# Substitutions in a minibinder against a bacterial GrpB family protein

The binder covered a broad surface of its target, a bacterial GrpB family protein. On one side lay strands and loops bearing exposed leucines and isoleucines, on the other lay helices, and lysines and arginines were scattered across the site. The binder itself had 73 residues arranged in three helices.

Target sequence: MTARRIIEVVPADPQWPQAFQAEAARIAEVLSGNLIRAHHIGSTAVPHLAAKPVIDILLEVTDVAALDAQDHAMEQLGYTPRGELGIPGRRFYLRGLIRRTHHIHAFAAGSQDVRRHLAFRDYLIAHSDVAKQYAGLKQQCAQACDNDNEKYCAGKHAFVVEHQDKALAWYEGLGDESA

Starting binder sequence: QNEYFIKFFRRFAREYFGGNPPFEEMLEELAEQFKEDIKLIEEEEGEETEEDIEEEFEWFMDEFWDVLAAYAQ

In silico complex, binder last:
């Protein structure tokens, strides 16, 4: 078997929402009463956006610390728990170390981390030109093999800060302007 | 070998926060995970390639950006 381990960007697949739903159902059975809601996030949640076919899942849970006692059950589904992995109050899981298929980000229900992910997702859905710019910047930063990585990463950083702020303001304004 | 990228991102984070970032321990945790993931890939595939390192670096970059976004709030 010489199949590539590398997961490449592919055209948007209309089956990605169904892949999310199927996996969310498996997770819900395991987490039971601790799981409030699962959300499809990340690039595969943005229609028509080319992306690596890795399904990002955001979980709203009642008790983040209680997830640690559920690690064995998550491992039975094929996930590797990674703890907070740099974001206090998160539990991160990956599936497919060698050929990545899913990422899970679990946060307390109603937390600001939930809001920022949903706002960013919905903003990219509503602004496809921004979504394409973001995907392009991610690619450029990851491809920086020439010693000029700081320029690409600074450009991506400025983009993320600008558009995260815009996404949150836009998201909050939906309640005001729609009224 | 992969320490170049980690030193780069640590320097970038410090510049973003105007000094010592409030998540230095977290940056070290991310760096250690990157090294461990490369090692695990080598054990599974027998040898790592530049493409394998580049793929793992892209996942590390995604996590680094999520961390920065979380701290920008």
């Amino acid at each position: 078997m010489t199949a590539r381990r590398i997961i490449e960007v592919v055209p948007a697949d209309p089956q990605w929402p169904q892949a999310f739903q199927a996996e969310a159902a498996r997770i819900a059975e395991v987490l039971s009463g601790n799981l409030i809601r699962a959300h499809h996030i990340g690039s595969t949640a943005v229609p028509h956006l080319a992306a690596k076919p890795v399904i990002d899942i955001l979980l709203e849970v009642t008790d983040v610390a209680a997830l640690d006692a559920q690690d064995h059950a998550m491992e039975q589904l094929g996930y590797t728990p990674r703890g907070e992995l740099g974001i206090p109050g998160r539990r991160f899981y990956l599936r497919g170390l060698i050929r990545r298929t899913h990422h899970i980000h679990a946060f307390a229900a109603g937390s600001q981390d939930v809001r920022r992910h949903l706002a960013f997702r919905d903003y990219l859905i509503a602004h496809s030109d921004v979504a394409k710019q973001y995907a392009g910047l991610k690619q450029q930063c990851a491809q920086a093999c020439d010693n000029d990585n700081e320029k690409y990463c600074a450009g991506k950083h400025a983009f993320v800060v600008e558009h995260q702020d815009k996404a949150l303001a836009w998201y909050e304004g939906l309640g005001d302007e729609s009224a | 070998q992969n320490e170049y990228f980690i030193k780069f991102f640590r320097r970038f984070a410090r510049e973003y926060f105007g000094g010592n970032p409030p998540f230095e321990e977290m940056l070290e945790e991310l760096a250690e995970q990157f090294k461990e993931d490369i090692k695990l890939i080598e054990e599974e595939e027998g040898e790592e390639t530049e493409e394998d390192i580049e793929e793992e670096f892209e996942w590390f970059m995604d996590e680094f950006w999520d961390v920065l976004a979380a701290y920008a709030q």

All structures and outcomes described here were computed, not measured in the laboratory. Each mutant was built on the running best and compared with it, beginning with the starting design.

## L40R and A70P

Leu40, in binder helix 2, lay against target Leu97, and Ala70, in helix 3, against target Ile87. The double mutant underperformed in silico and was discarded. The model could not place it reliably on the target. Proline may have distorted helix 3, or arginine may have suited the nonpolar contact poorly, but the two effects were not separated.

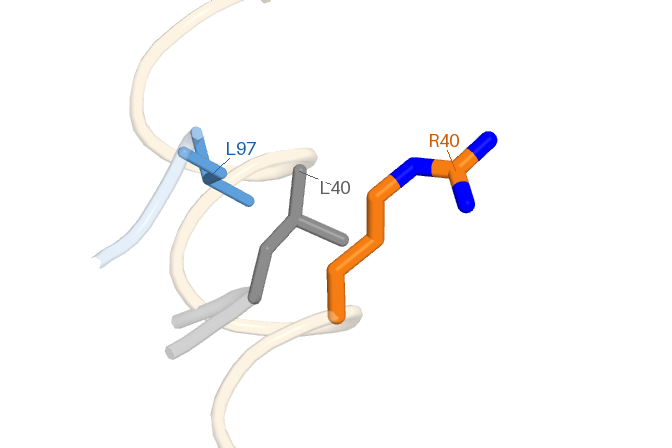
L40R beside target Leu97, with the old side chain in gray, the new one in orange and the target in blue. Dashes in these pictures mark polar contacts in a single prediction; the text goes by what most predictions agree on, which may be fewer bonds.

## F57L

Phe57, in binder helix 3, had no consistent partner on the target. Its replacement was predicted to be neutral, and the starting design remained the running best. Leucine made no consistent contact either, so the exchange probably left the interface much as it was.

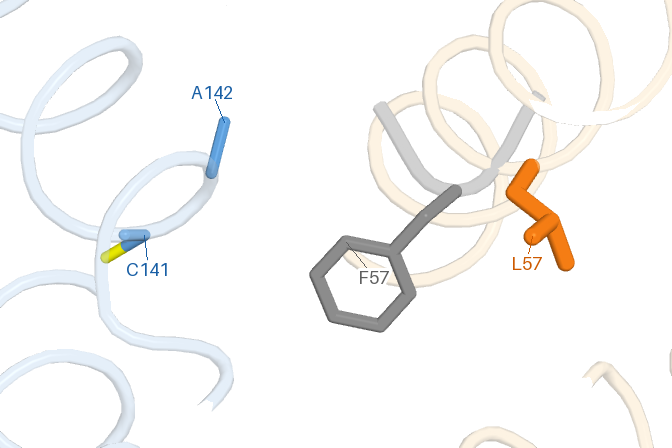
F57L with target Cys141 and Ala142.

## W65D

Trp65, in binder helix 3, rested on Cys153, Lys156 and His157 of a target helix. With aspartate there, predicted affinity increased, and the mutant became the running best.

Asp65 formed a salt bridge with target Lys156, hydrogen-bonded to His157 and touched Val160. Binder Met61 gained contact with target Cys153, and binder Phe64 replaced Tyr16 against target His157. A small carboxylate apparently complemented this partly basic patch better than a bulky indole, and may have let neighboring side chains approach.

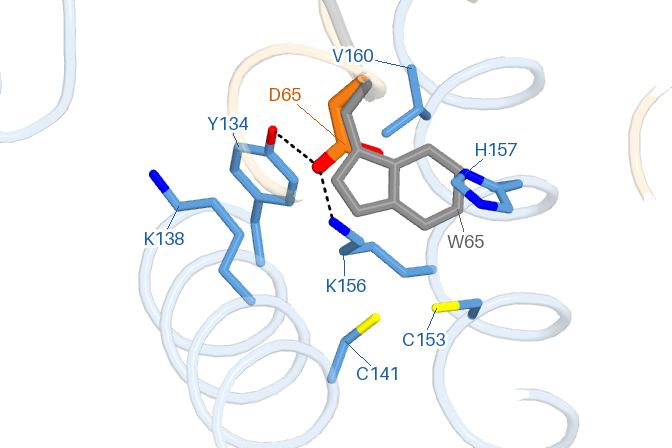
W65D with target residues including Cys153, Lys156, His157 and Val160.

## M26R and A72R

Met26, in binder helix 2, touched target Gly86, while Ala72, at the end of helix 3, only grazed target Val161. The pair of arginines was computed to be favorable and was carried forward.

Arg26 lay along target Gly86 and Pro88 and formed a salt bridge with Glu84. Arg72 rested on target Val161 and paired with Asp165. Both seemed to use arginine's long stem for packing and its charged tip to reach an acid, although neither could be credited alone.

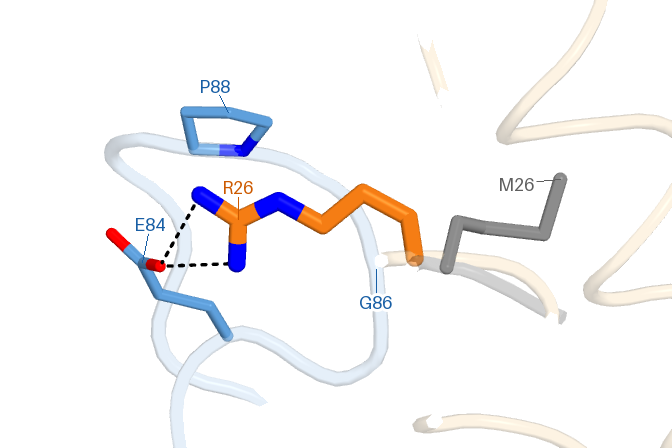
M26R with target Glu84, Gly86 and Pro88.

## W59G

Trp59, in binder helix 3, nestled among target Lys52, Val54, Arg100 and His103. Glycine was predicted to be strongly deleterious and was rejected. No dependable bound arrangement emerged. Removing the ring presumably emptied an important packing site, and glycine's flexibility may also have weakened the helix. Unlike Trp65, this tryptophan appeared to be an anchor.

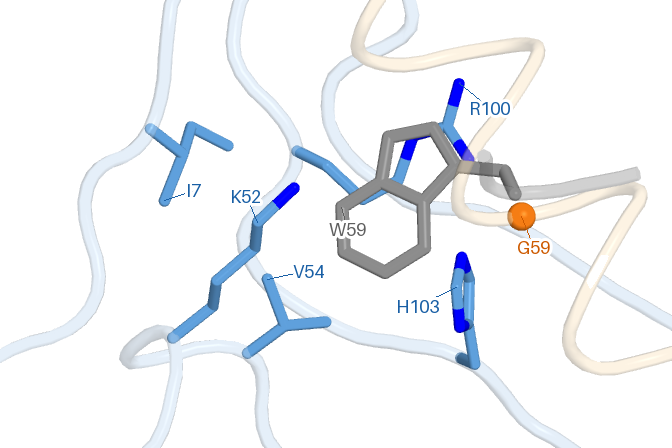
W59G overlaid on the earlier pose, with target Ile7, Lys52, Val54, Arg100 and His103.

## E56Q, E58K and V67K

In binder helix 3, Glu56 and Glu58 formed salt bridges with target Arg100 and Lys52, respectively, and Val67 touched target Gly86 and Ile87. By the model, this mutant was far less likely to bind, and it was dropped.

Its position on the target was too uncertain to assign contacts. Every substitution made the helix more positive opposite a basic surface, so lost salt bridges and repulsion offered a plausible joint explanation.

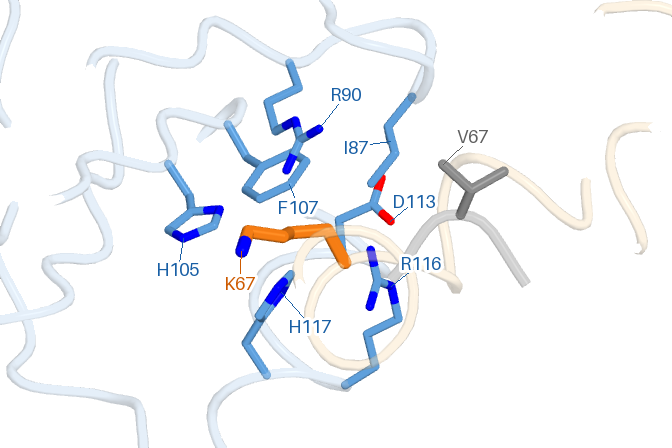
V67K overlaid on the earlier pose, with target residues including Ile87, Arg90 and Arg116.

## E15R, E45A and L68V

Glu15, in binder helix 1, had no regular target partner. Glu45, in helix 2, touched target Ile98, and Leu68, in helix 3, touched target His157 and Val161. The mutant outperformed the running best in silico and replaced it.

Arg15 made no consistent contact at this stage, Ala45 only brushed target Ile98, and Val68 retained target His157. Binder Phe57 now reached target Cys153, but other packing was lost, and the contacts did not clearly explain the gain. In later models Arg15 paired with target Glu150, suggesting a possible electrostatic contribution.

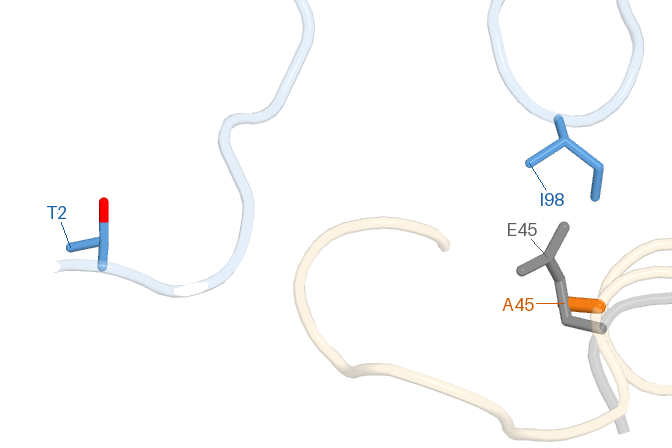
E45A with target Thr2 and Ile98.

## E55D

Glu55, in binder helix 3, lay against target Ile7 and hydrogen-bonded to its backbone. Shortening it left predicted affinity essentially unchanged, so glutamate stayed. Asp55 instead formed salt bridges with target Arg5 and Lys52, apparently trading one set of interactions for another of similar worth.

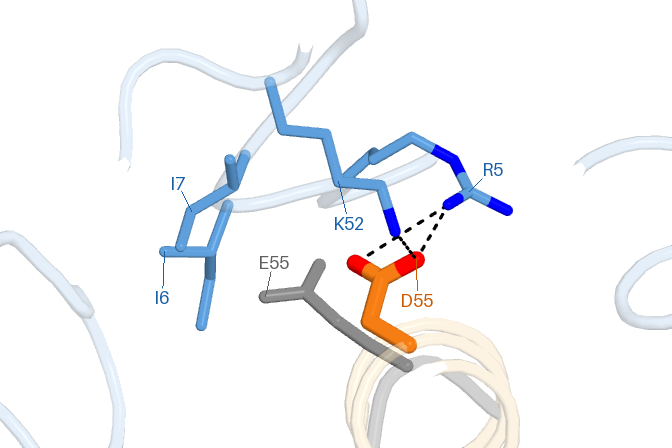
E55D with target Arg5, Ile6, Ile7 and Lys52.

## F8Y, I41L and E55K

Phe8, in binder helix 1, covered target Asn149, Glu150 and Cys153. Binder Ile41, in helix 2, met target Leu97 and Ile98, and binder Glu55 met target Ile7. The combination was computed to be highly unfavorable and was not kept.

The model found no convincing complex. Lys55 may have been repelled by the basic target residues that Asp55 had reached, though the added hydroxyl of Tyr8 or the altered branching of Leu41 could also have disturbed packing.

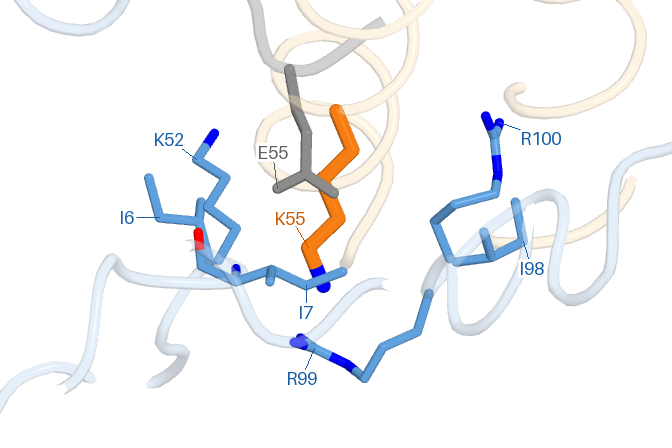
E55K overlaid on the earlier pose, with target residues including Ile7, Lys52, Arg99 and Arg100.

## D52Y

Asp52, early in binder helix 3, made no lasting contact with the target. Tyrosine was predicted to be beneficial and joined the running best.

Tyr52 lay against both Ile6 and Ile98, on separate target loops, and binder Leu40 regained an earlier contact with target Leu97. The aromatic ring probably covered nonpolar surface that a short, charged aspartate could not use.

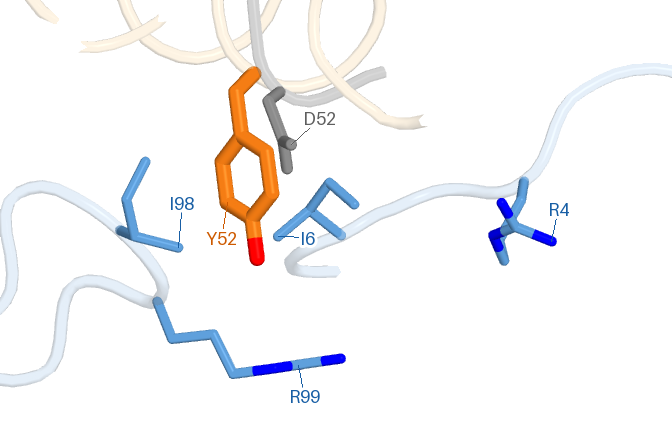
D52Y with target Arg4, Ile6, Ile98 and Arg99.

## R26V, E48D and A69P

Binder Arg26 lay on target Gly86 and Pro88, and Glu48, in a binder loop, touched target Ile6. Ala69, in binder helix 3, met target Arg116 and Gln164. Predicted affinity decreased sharply, and the mutant was set aside.

No reliable placement was available to show why. Proline lacks the amide hydrogen needed within a helix, making Pro69 a reasonable suspect, but the other substitutions may have contributed.

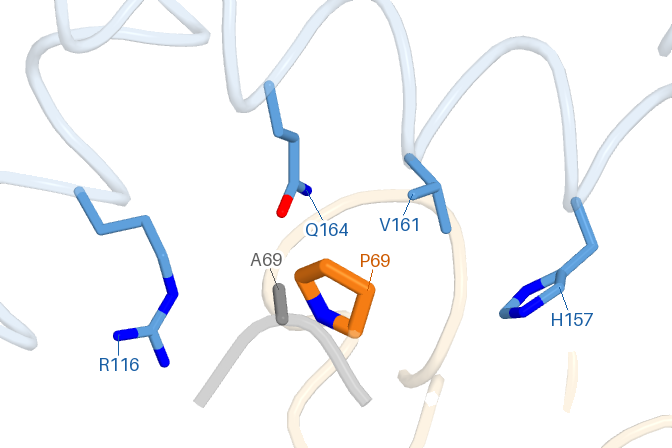
A69P with target Arg116, His157, Val161 and Gln164.

## F12N and E63L

Phe12, in binder helix 1, sat on target Cys153 and Ala154. Glu63, in helix 3, touched target Leu85 and formed a salt bridge with Arg90. This mutant underperformed greatly in silico and was discarded.

The binder shifted on the target, and neither new side chain held a contact. Binder Arg15 also lost its salt bridge with target Glu150. Removing the aromatic packing, the buried charge partner of target Arg90 or both could have caused the displacement.

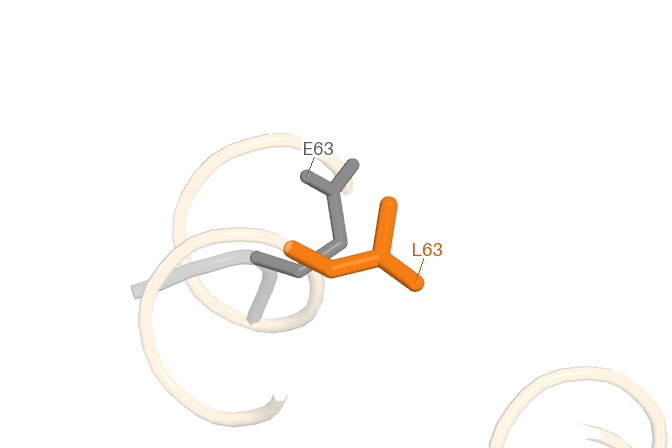
E63L with the old binder overlaid on the new pose and no target residue near enough to draw.

## F64L and A69L

In binder helix 3, Phe64 touched target His157, and Ala69 touched target Arg116 and Gln164. The mutant was about as likely to bind, by the model, as the running best, which was retained.

Leu64 had no regular partner, whereas Leu69 reached target Val160, Val161 and Gln164. Gains and losses may have cancelled. Position 69 evidently had room for a larger side chain, consistent with a backbone explanation for the earlier proline result.

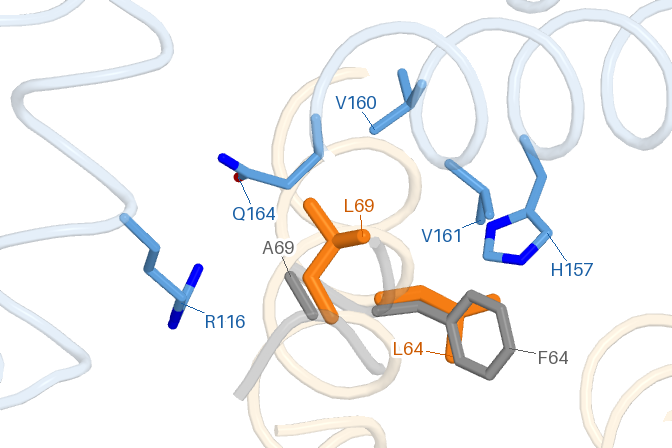
A69L and F64L with target Arg116, His157, Val160, Val161 and Gln164.

## E56S

Binder Glu56 formed a salt bridge from helix 3 to target Arg100. Serine was computed to be strongly unfavorable and was rejected.

Ser56 held no contact, and binder Glu51 and Tyr52 both lost their packing against target Ile6. The salt bridge therefore seemed to secure this end of the helix. Its removal may also have contributed to the result for the mutant containing E56Q.

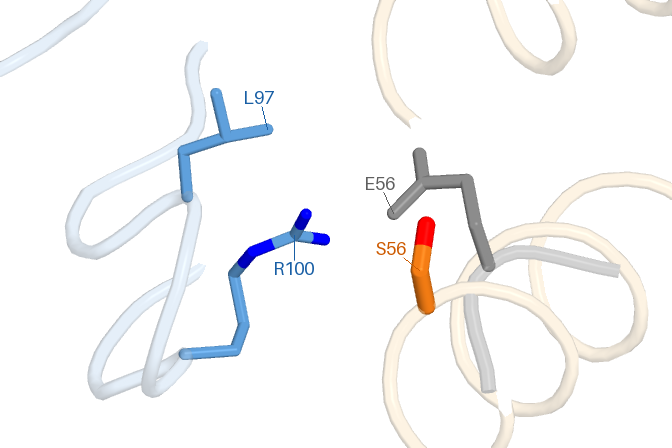
E56S with target Leu97 and Arg100.

## E51K and E63G

Glu51, in binder helix 3, lay against target Arg4 and Ile6, while binder Glu63 engaged target Leu85 and Arg90. Together the substitutions were predicted to be severely deleterious, and neither was kept.

Lys51 only skimmed the target's N-terminal segment, and Gly63 scarcely reached target Ile87 and Arg90. Both mutants lacking Glu63 had now fared very poorly, which implicated its salt bridge, although each carried a second substitution.

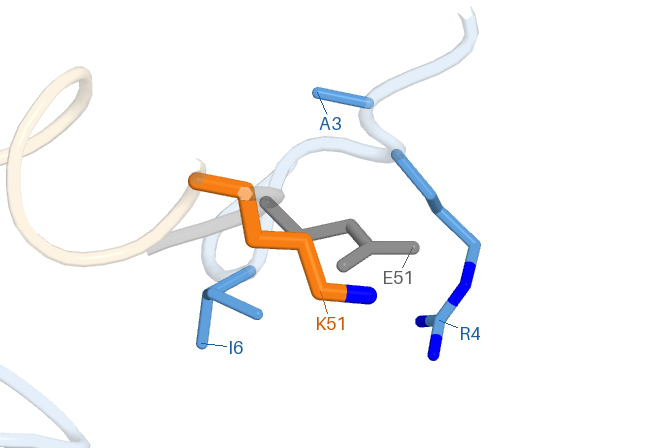
E51K with target Ala3, Arg4 and Ile6.

## E58D

Glu58, in binder helix 3, paired with target Lys52. Aspartate was predicted to be neutral, leaving the running best in place. Asp58 preserved that salt bridge, added another with target Arg5 and touched Ala142. As at position 55, either acid seemed to serve, and extra contacts brought no clear advantage.

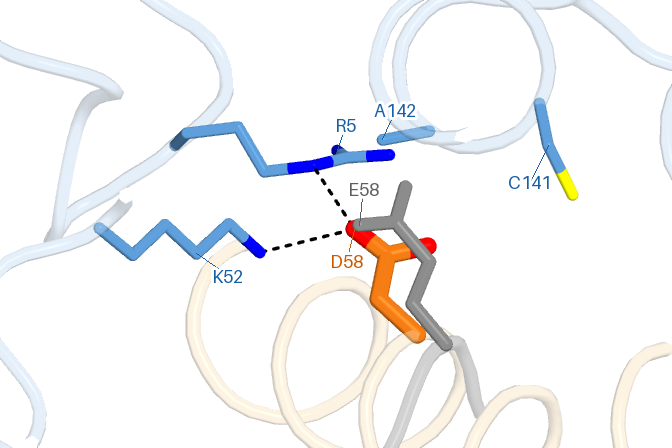
E58D with target Arg5, Lys52, Cys141 and Ala142.

## The resulting design and the target's preferences

The best design overall combined E15R, M26R, E45A, D52Y, W65D, L68V and A72R. It far outperformed the starting design in silico, and its interface was modelled with confidence.

Final binder sequence: QNEYFIKFFRRFARRYFGGNPPFEERLEELAEQFKEDIKLIEEEAGEETEEYIEEEFEWFMDEFDDVVAAYRQ

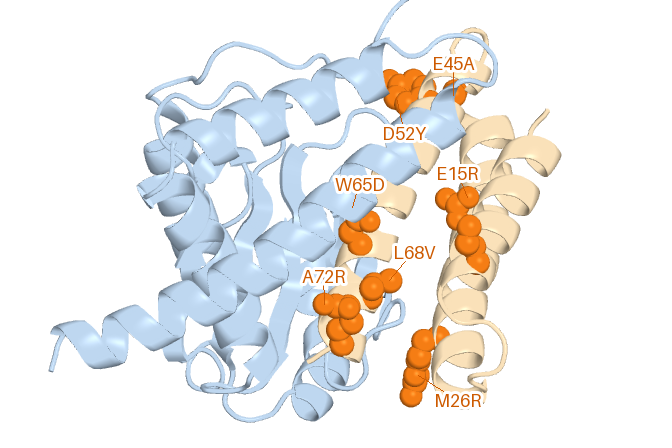
The final complex, with the target in pale blue, the binder in pale orange and side chains that differ from the start as orange spheres.

The predictions favored an interface carried by binder helix 3. Single substitutions gave the clearest evidence, supporting a large aromatic at position 59, an acid at 56 facing target Arg100, a small acid at 65 facing target Lys156 and His157, and an aromatic at 52 spanning target Ile6 and Ile98.

Combined substitutions gave less direct support to glutamate at binder position 63, facing target Arg90, and to arginines at 26 and 72 near peripheral target acids. On the flanks, binder Phe8 and Phe12 covered target Cys153, and binder Leu40 and Ile41 met target Leu97, though their individual contributions were untested. Binder positions 55 and 58 accepted either acid.

The predictions disfavored trimming binder Trp59 or Glu56 to small residues, as well as combinations that removed Glu63, put proline into helix 3 or placed lysines along that helix opposite the target's basic surface.